# A helical minibinder against a SnoaL-like domain

A phenylalanine stands on a helix at one side of this binding site, with leucines nearby, a strand bearing an arginine, and a polar loop beyond. The target is a SnoaL-like domain-containing protein from Phyllobacteriaceae, and the binder is a 76-residue helical miniprotein.

Target sequence: MSAARRFLSTAAGAPRCWRLCRGRDSTSRKRPDAEPEEPMPRPKSTKSLEERLDHAEDYIEIMQLICAYGPAADATHWELIKEIWAEDSVYEIGGLGVYEGHEGLKQAFYGEFHQGLMQSGSGHVSSMPHLVIDGDRAVATHHGTLYKQIDGKFPVIRLIASRWEFERRAQGWVVVRRTNELLQENPRAQALLARVKEGPAAAKLAAE

Starting binder: MSKILENLKNAAENASKPELIVILHDVEDYFLITGNKEAVKEIQEIIEQARAASEDELDGVRERLRELFEKVMAAS

The predicted pose of the binder on its target:
Amino acid sequence: MSAARRFLSTAAGAPRCWRLCRGRDSTSRKRPDAEPEEPMPRPKSTKSLEERLDHAEDYIEIMQLICAYGPAADATHWELIKEIWAEDSVYEIGGLGVYEGHEGLKQAFYGEFHQGLMQSGSGHVSSMPHLVIDGDRAVATHHGTLYKQIDGKFPVIRLIASRWEFERRAQGWVVVRRTNELLQENPRAQALLARVKEGPAAAKLAAE
Amino acid sequence: MSKILENLKNAAENASKPELIVILHDVEDYFLITGNKEAVKEIQEIIEQARAASEDELDGVRERLRELFEKVMAAS
Repeated sequence: MSAARRFLSTAAGAPRCWRLCRGRDSTSRKRPDAEPEEPMPRPKSTKSLEERLDHAEDYIEIMQLICAYGPAADATHWELIKEIWAEDSVYEIGGLGVYEGHEGLKQAFYGEFHQGLMQSGSGHVSSMPHLVIDGDRAVATHHGTLYKQIDGKFPVIRLIASRWEFERRAQGWVVVRRTNELLQENPRAQALLARVKEGPAAAKLAAE
Repeated sequence: MSKILENLKNAAENASKPELIVILHDVEDYFLITGNKEAVKEIQEIIEQARAASEDELDGVRERLRELFEKVMAAS
């Protein structure tokens, strides 16, 4: 039961007085001459409407990738997993390993640990992420949880800090890196969460 | 023993108290994921011991962790 939140009606103010000029409308003499023109409302962004729509669509597409992760992983559906993750992606799971590329992802999802979880009745659930999108790159930060059936109940057995990196490629947005750290007396997890407002790295590592 | 557990065992041998506690939670996570209920109970006790220990008492914590790993390997 959520805390009671009362919807207060908007303050029912008297209609904002339209300060009409005198002169052309004798029936409007009740109002004084208009004061200096009020500033026009400014848009919240100086970007074009097209740019704003593109940004909003990018936001939605990236959000869909994050939303699809739990279902794809929990179903162990390789074709869905491949659509989410770039071929050159890196999945860093603190305490478990670093899984590189699609071959690494196969090890992570088809390994005995993940498959054992799926057979026991488990689920990966993500909180709503915070996104920073900059051109063809983006990052997301959120909490993740893993529920596992234990004695007929579904406690959360894993609470993580999670940070994702995305790129827009020919086929659309894809995940190129994800880093998870347990939120159990772990400064690295807090450090990930502290980066919530940081944008994507300006340059890829060229690997020289 | 799996590579994950072996790496955690090795990392714990010289870890400072803050690092050791992170490693112990990673061990707990491994046993929760793999469903080893007895190991989960033991690692939770080891974590409580580690929280209470001074730096010079951490060798006792590490010894208890080694004993847990030996027990898990003997059962597998």

All structures here are predicted, and each effect comes from comparing computed interfaces rather than from measurement. Each trial mutates the best design so far, called the parent. Mutations are always in the binder, and residues numbered above 76 are always the target's.

## The face of the second helix

Trial 1 makes H25Y on the binder's second helix, where the histidine lies against Gln184 and Glu185 and hydrogen-bonds to the latter. The result is a large predicted gain, and this becomes the parent. Tyrosine keeps the same partners, so its own contacts do not explain the gain. Nearby, Asp26 picks up a salt bridge with Arg158 and shifts from Gly95 to Leu96, while Ile21 leaves Glu185 and Asp29 leaves Leu182.

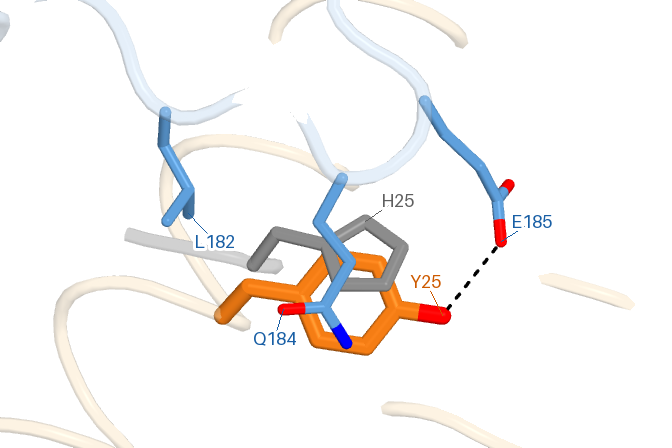
H25Y beside Gln184 and Glu185, with the old side chain gray, the new one orange and target residues blue. Each close-up shows one of several predicted models, with close polar atoms joined by dashes; the discussion ignores those that don't recur across predictions.

Trial 2 combines Y30T, L32V and R51Q. Tyr30 hydrogen-bonds to Glu112 and rests on Phe113, Leu32 grazes Lys148 and Ile150, and Arg51 pairs with Glu185. By the model, the variant is far less likely to bind. No reliable pose emerges. Shorter side chains and a lost charge could all contribute.

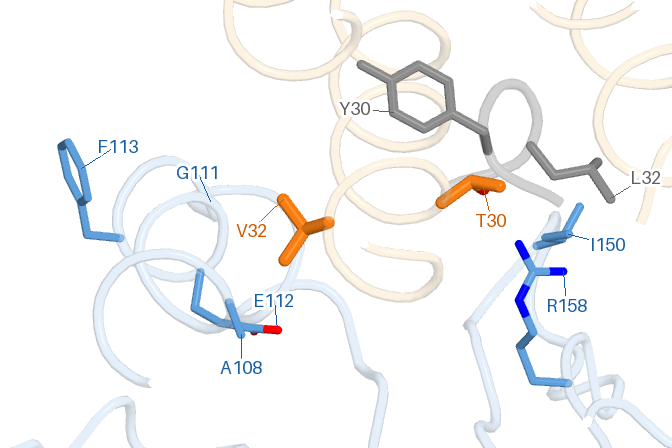
Y30T and L32V, with Glu112, Phe113 and Ile150.

Trial 3 brings L8Q, D29S and I33M. Leu8, on the first helix, touches Gly95; Asp29 forms a salt bridge with Arg158; Ile33 contacts Phe113, Gly116, Leu117, Lys148 and Ile157. This design is predicted to bind more tightly, and all three mutations carry forward. Gln8 hydrogen-bonds to the backbone of Gly95, and Ser29 to Arg158, which loses its salt bridges. Met33 lies among Leu96, Phe113, Leu117, Leu146 and Arg158, with a backbone hydrogen bond to Leu117. A flexible, unbranched chain plausibly suits this largely hydrophobic pocket, though the credit cannot be divided here.

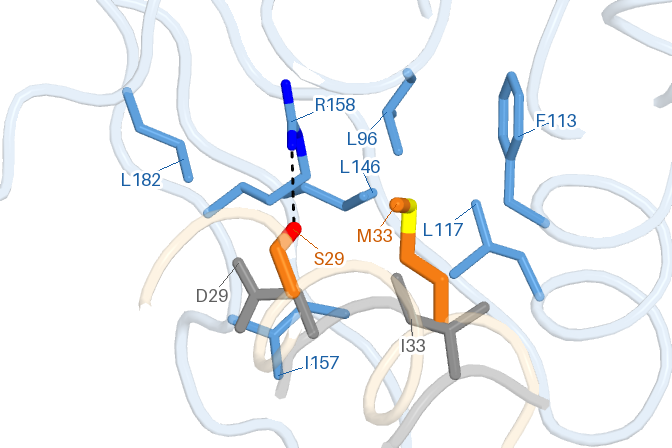
I33M and D29S, with Leu96, Phe113, Leu117, Leu146 and Arg158.

Trial 4 tries Y30K, M33F, T34S and R51H. Met33 occupies its pocket, Tyr30 touches Leu96 and bonds to Glu112, Thr34 meets Glu112 and Phe113, and Arg51 pairs with Glu185. A large predicted loss follows, with no dependable placement of the binder. A rigid ring may fit the pocket poorly, but the other changes could matter as much.

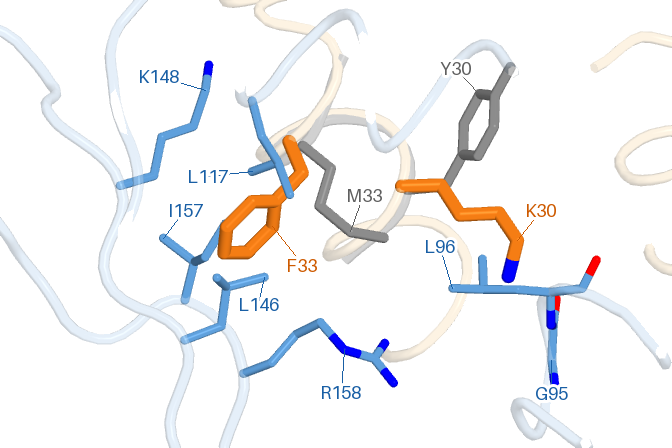
M33F and Y30K laid onto the parent's pose, near Leu96, Leu117 and Leu146.

## The hydrophobic patch and its margins

In trial 5, the mutations are I4L, E28N and L32Q. Ile4 sits against Leu96 and Phe113, Glu28 brushes Gln184, and Leu32 leans on Ile157. The variant is expected to be a much weaker binder. It docks differently, with Leu4 at Lys148 and neither Asn28 nor Gln32 in steady contact. Disturbing hydrophobic contacts on both helices may unsettle the original arrangement.

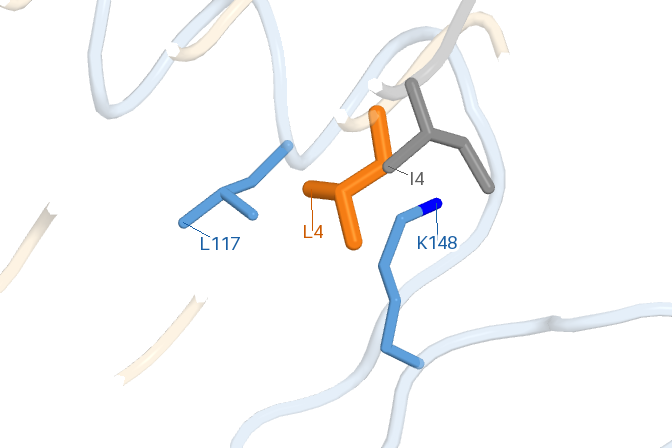
I4L near Leu117 and Lys148, with the old binder laid onto the new pose.

Trial 6 joins L32Q, M33E and R51Q, replacing the leucine on Ile157, the methionine in the pocket and the arginine paired with Glu185. Binding becomes much less likely in the model, which finds no convincing pose. Burying a carboxylate among leucines should be costly, although this trial does not isolate that effect.

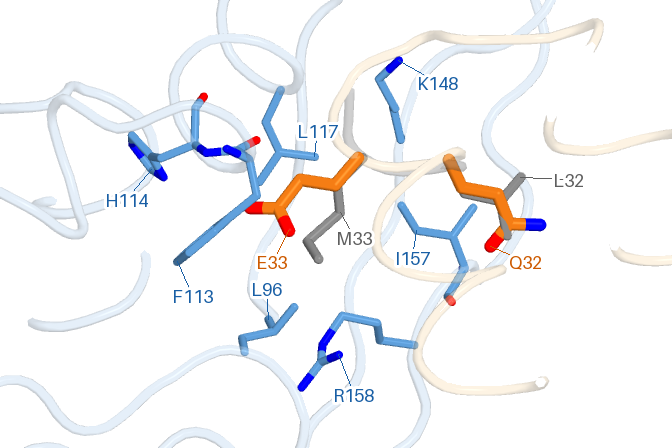
M33E and L32Q laid onto the parent's pose, near Phe113, Leu117 and Ile157.

Trial 7 runs along the second helix with I21V, D26K, S29A and L32Q. The old residues touch Glu185, Gly95, Arg158 and Ile157, respectively. The predicted loss is large, and the pose is uncertain. Alanine cannot supply the serine's side-chain hydrogen bond, and lysine brings positive charge near Arg158; either might contribute.

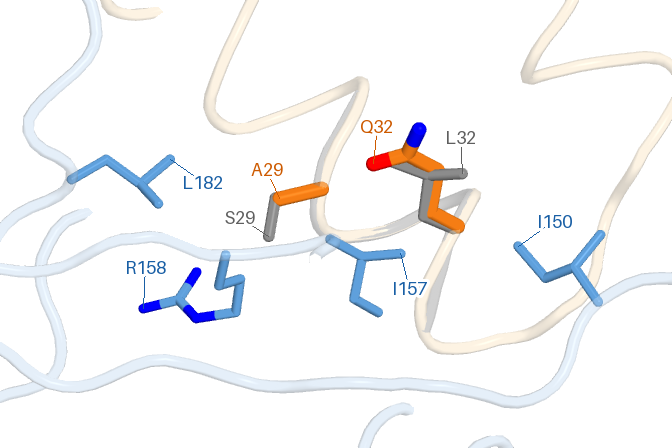
L32Q and S29A laid onto the parent's pose, near Ile157 and Arg158.

## Between the polar loop and the pocket

Trial 8 makes V22A alone, trimming a valine that touches Asn186. Predicted binding is essentially unchanged, so the parent stays. Alanine still reaches Asn186, suggesting that the valine's extra methyl groups add little.

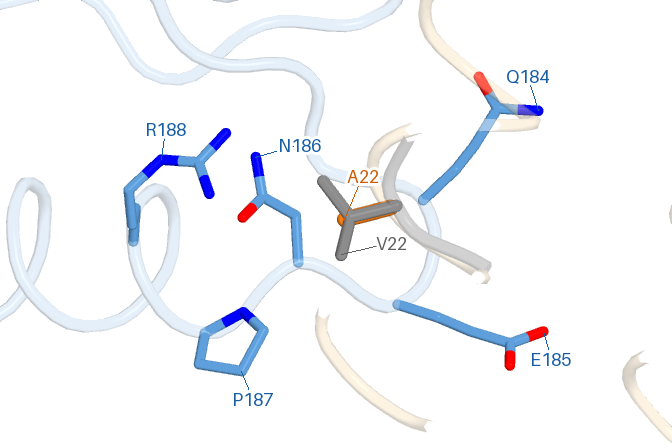
V22A beside Asn186 and Pro187.

Trial 9 introduces S2F, Y25V, D26L and M33L. Ser2 hydrogen-bonds to Glu112, Tyr25 bonds to Glu185, Asp26 touches Gly95, and Met33 sits in the pocket. The model makes this variant far less likely to bind and cannot place it with confidence. Hydrogen-bonding groups disappear as the pocket residue changes shape, so no single cause stands out.

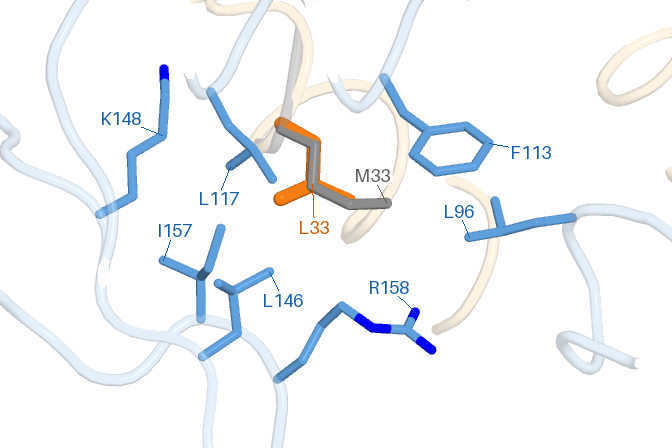
M33L laid onto the parent's pose, among Leu96, Phe113, Leu117 and Leu146.

With L32G, trial 10 removes the side chain resting on Ile157. Predicted binding is much weaker. Gly32 only skims Lys148 and Ile157, and Ile4 loses Phe113. The leucine probably provides useful nonpolar cover, though glycine may also destabilize the helix.

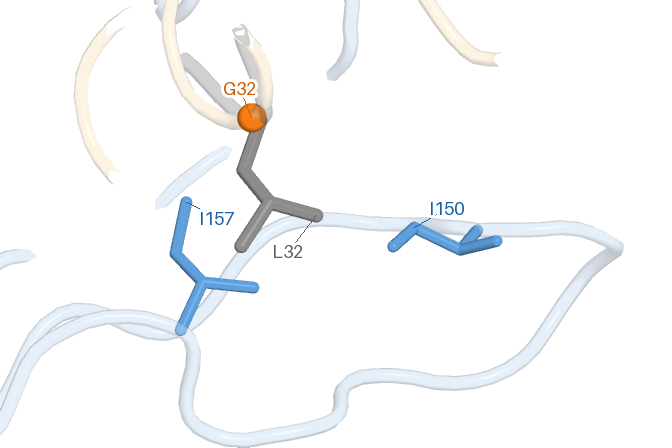
L32G beside Ile150 and Ile157.

Trial 11 combines Q8F, V22N and G35D. Gln8 bonds to the Gly95 backbone, Val22 touches Asn186, and Gly35, in a loop, lies just within reach of Lys148. The design is expected to be a weaker binder. Asn22 adds hydrogen bonds to Arg188 and the Gln184 backbone, Asp26 regains its salt bridge with Arg158, and Asp35 still only grazes Lys148. However, Phe8 merely rests on Gly95, and Tyr25 loses its bond to Glu185. The new polar contacts apparently fail to compensate.

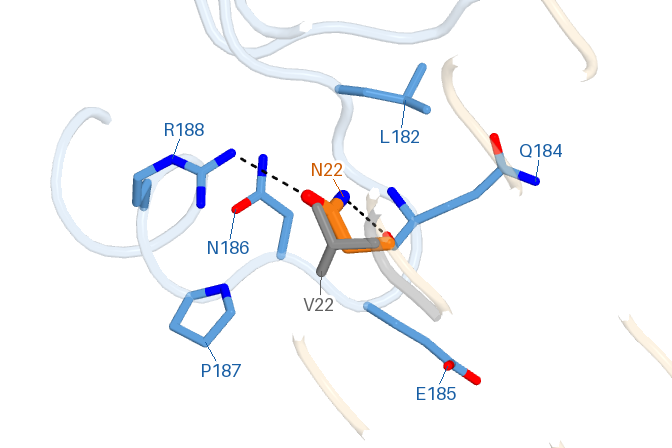
V22N with Gln184, Asn186 and Arg188.

Trial 12 makes only M33S, at the residue lying among Leu96, Phe113, Leu117 and Leu146. This brings a large predicted loss, and no trustworthy pose remains. Serine is presumably too small and polar to fill the pocket.

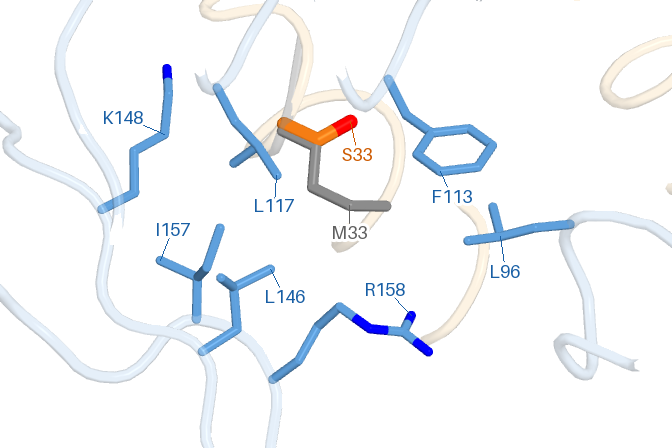
M33S laid onto the parent's pose, among Leu96, Phe113, Leu117 and Leu146.

## The glycine loop and the polar loop

Trial 13, Q8N, shortens the side chain bonded to the Gly95 backbone by one methylene. The variant is far less likely to bind, by the model, and has no settled pose. The shorter amide may fall short of the backbone, and asparagine also suits helices less well. Leucine supported a pose here earlier, so a missing hydrogen bond is unlikely to be the whole explanation.

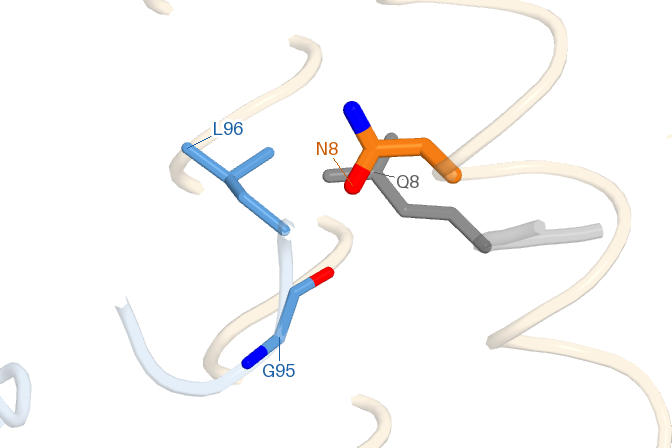
Q8N beside Gly95 and Leu96.

Trial 14 makes P18E, V22A, Y25H and M73F. Pro18 and Met73 have no steady target contact, Val22 touches Asn186, and Tyr25 meets Gln184 and Glu185. The outcome is a predicted gain, and all four mutations enter the parent. Glu18 now touches Pro187, Ala22 and His25 retain their predecessors' contacts, Phe73 stays off the interface, and Thr34 loses Phe113. The Pro187 contact may help, but it is not isolated. Histidine's return shows that tyrosine is not required in this background.

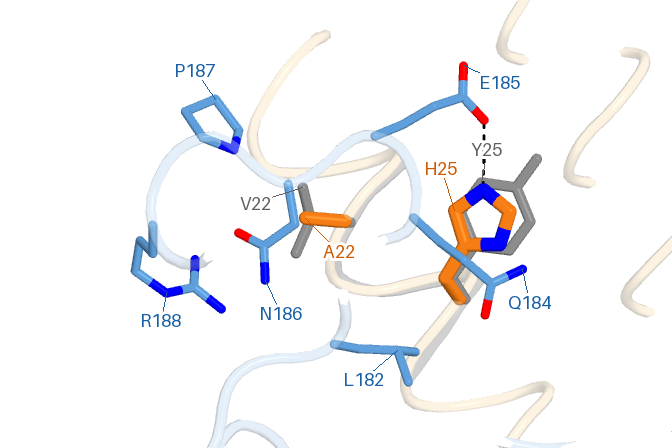
Y25H and V22A, with Gln184, Glu185 and Asn186.

Trial 15 places a charge beside Asn186 with A22E, replacing the alanine that touches it. Binding is predicted to weaken. Glu22 forms a salt bridge with Arg188 and touches Asn186 and Pro187, but Glu18 loses Pro187. The glutamates, a helical turn apart, may repel or crowd each other, and an exposed salt bridge often earns little.

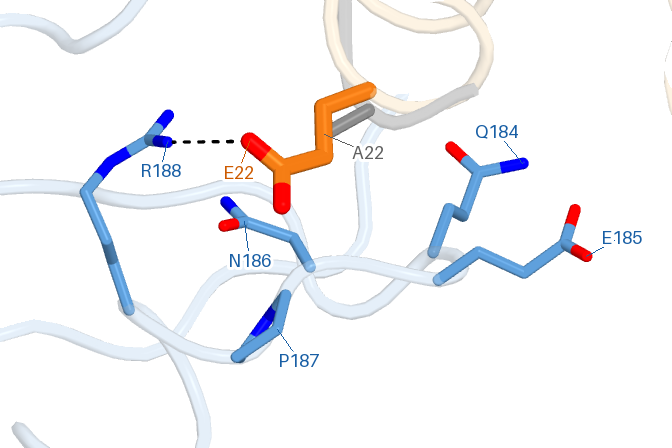
A22E with Asn186, Pro187 and Arg188.

## Around the central pocket

Trial 16 combines S2T, Y30F, L32A and K37T. Ser2 and Tyr30 both hydrogen-bond to Glu112, Leu32 covers Ile157 and bonds through its backbone to Lys148, and Lys37 pairs with Asp151. The model expects a weaker binder. Thr2 and Thr37 make no steady contact, Phe30 moves to Phe113, Ala32 scarcely reaches the target, and Met33 loses its backbone bond to Leu117. Several small losses around the pocket probably add up.

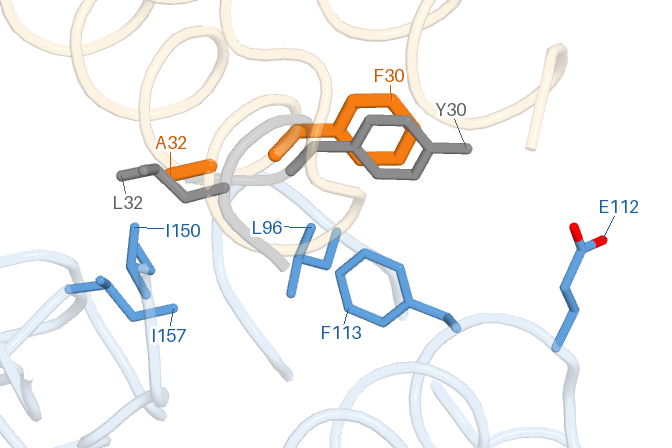
Y30F and L32A, with Glu112, Phe113 and Ile157.

Trial 17, D26N, neutralizes the aspartate against Gly95. The change is a predicted loss. Asn26 keeps that contact, but Gln8 now touches Gly95 without its hydrogen bond. The charge may help position this region, perhaps through attraction to Arg158, although the parent shows no such salt bridge.

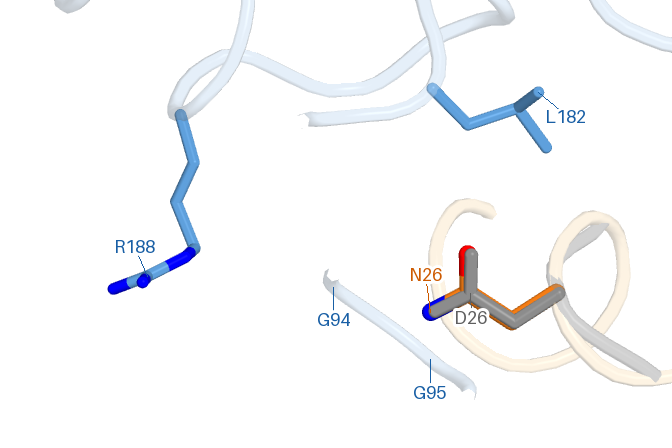
D26N near Gly94, Gly95 and Arg188.

Trial 18 makes M33I, putting the starting residue in place of the methionine that spans Leu96, Phe113, Leu117, Leu146 and Arg158. The variant is predicted to bind more weakly. Isoleucine keeps Phe113, Leu117 and Leu146 but loses Leu96, Arg158 and the backbone bond to Leu117. Ser2 and Tyr30 also release Glu112. This single change supports the idea that methionine's reach matters beyond hydrophobicity alone.

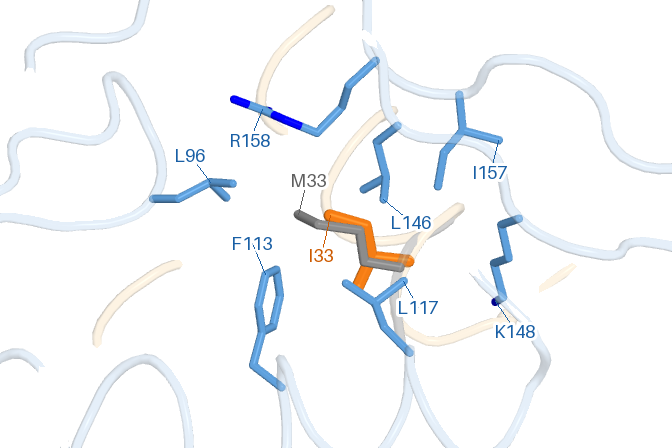
M33I among Leu96, Phe113, Leu117, Leu146 and Arg158.

## What the site asks of a binder

The best design comes from trial 14 and differs from the start by L8Q, P18E, V22A, D29S, I33M and M73F. It has a confidently modelled interface and is far more likely to bind, by the model, than the starting design.

Final binder: MSKILENQKNAAENASKEELIAILHDVESYFLMTGNKEAVKEIQEIIEQARAASEDELDGVRERLRELFEKVFAAS

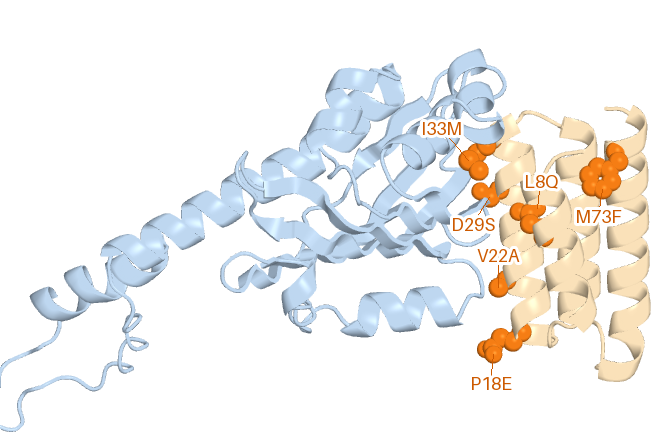
The final complex, with the target pale blue, the binder pale orange and side chains that differ from the start as orange spheres.

The predictions favor a long, flexible hydrophobic side chain at binder position 33, with methionine reaching into the pocket lined by Leu96, Phe113, Leu117 and Leu146. Beside it, they favor leucine at 32 over Ile157. At the target's Gly95, glutamine at 8 and aspartate at 26 are preferred over asparagine.

Position 25 accommodates histidine or tyrosine, each a ring able to hydrogen-bond to Glu185, and alanine suffices at 22. The favored design also keeps Ile4 on Leu96 and Phe113, Ser2 and Tyr30 bonded to Glu112, Ser29 bonded to Arg158, and salt bridges from Lys37 to Asp151 and Arg51 to Glu185. These were changed only in groups, so their individual value is less certain.

The predictions argue against a small polar residue at 33, stripping the side chain from 32, shortening Gln8, neutralizing Asp26, or adding glutamate at 22 beside Glu18, even though it makes a new salt bridge.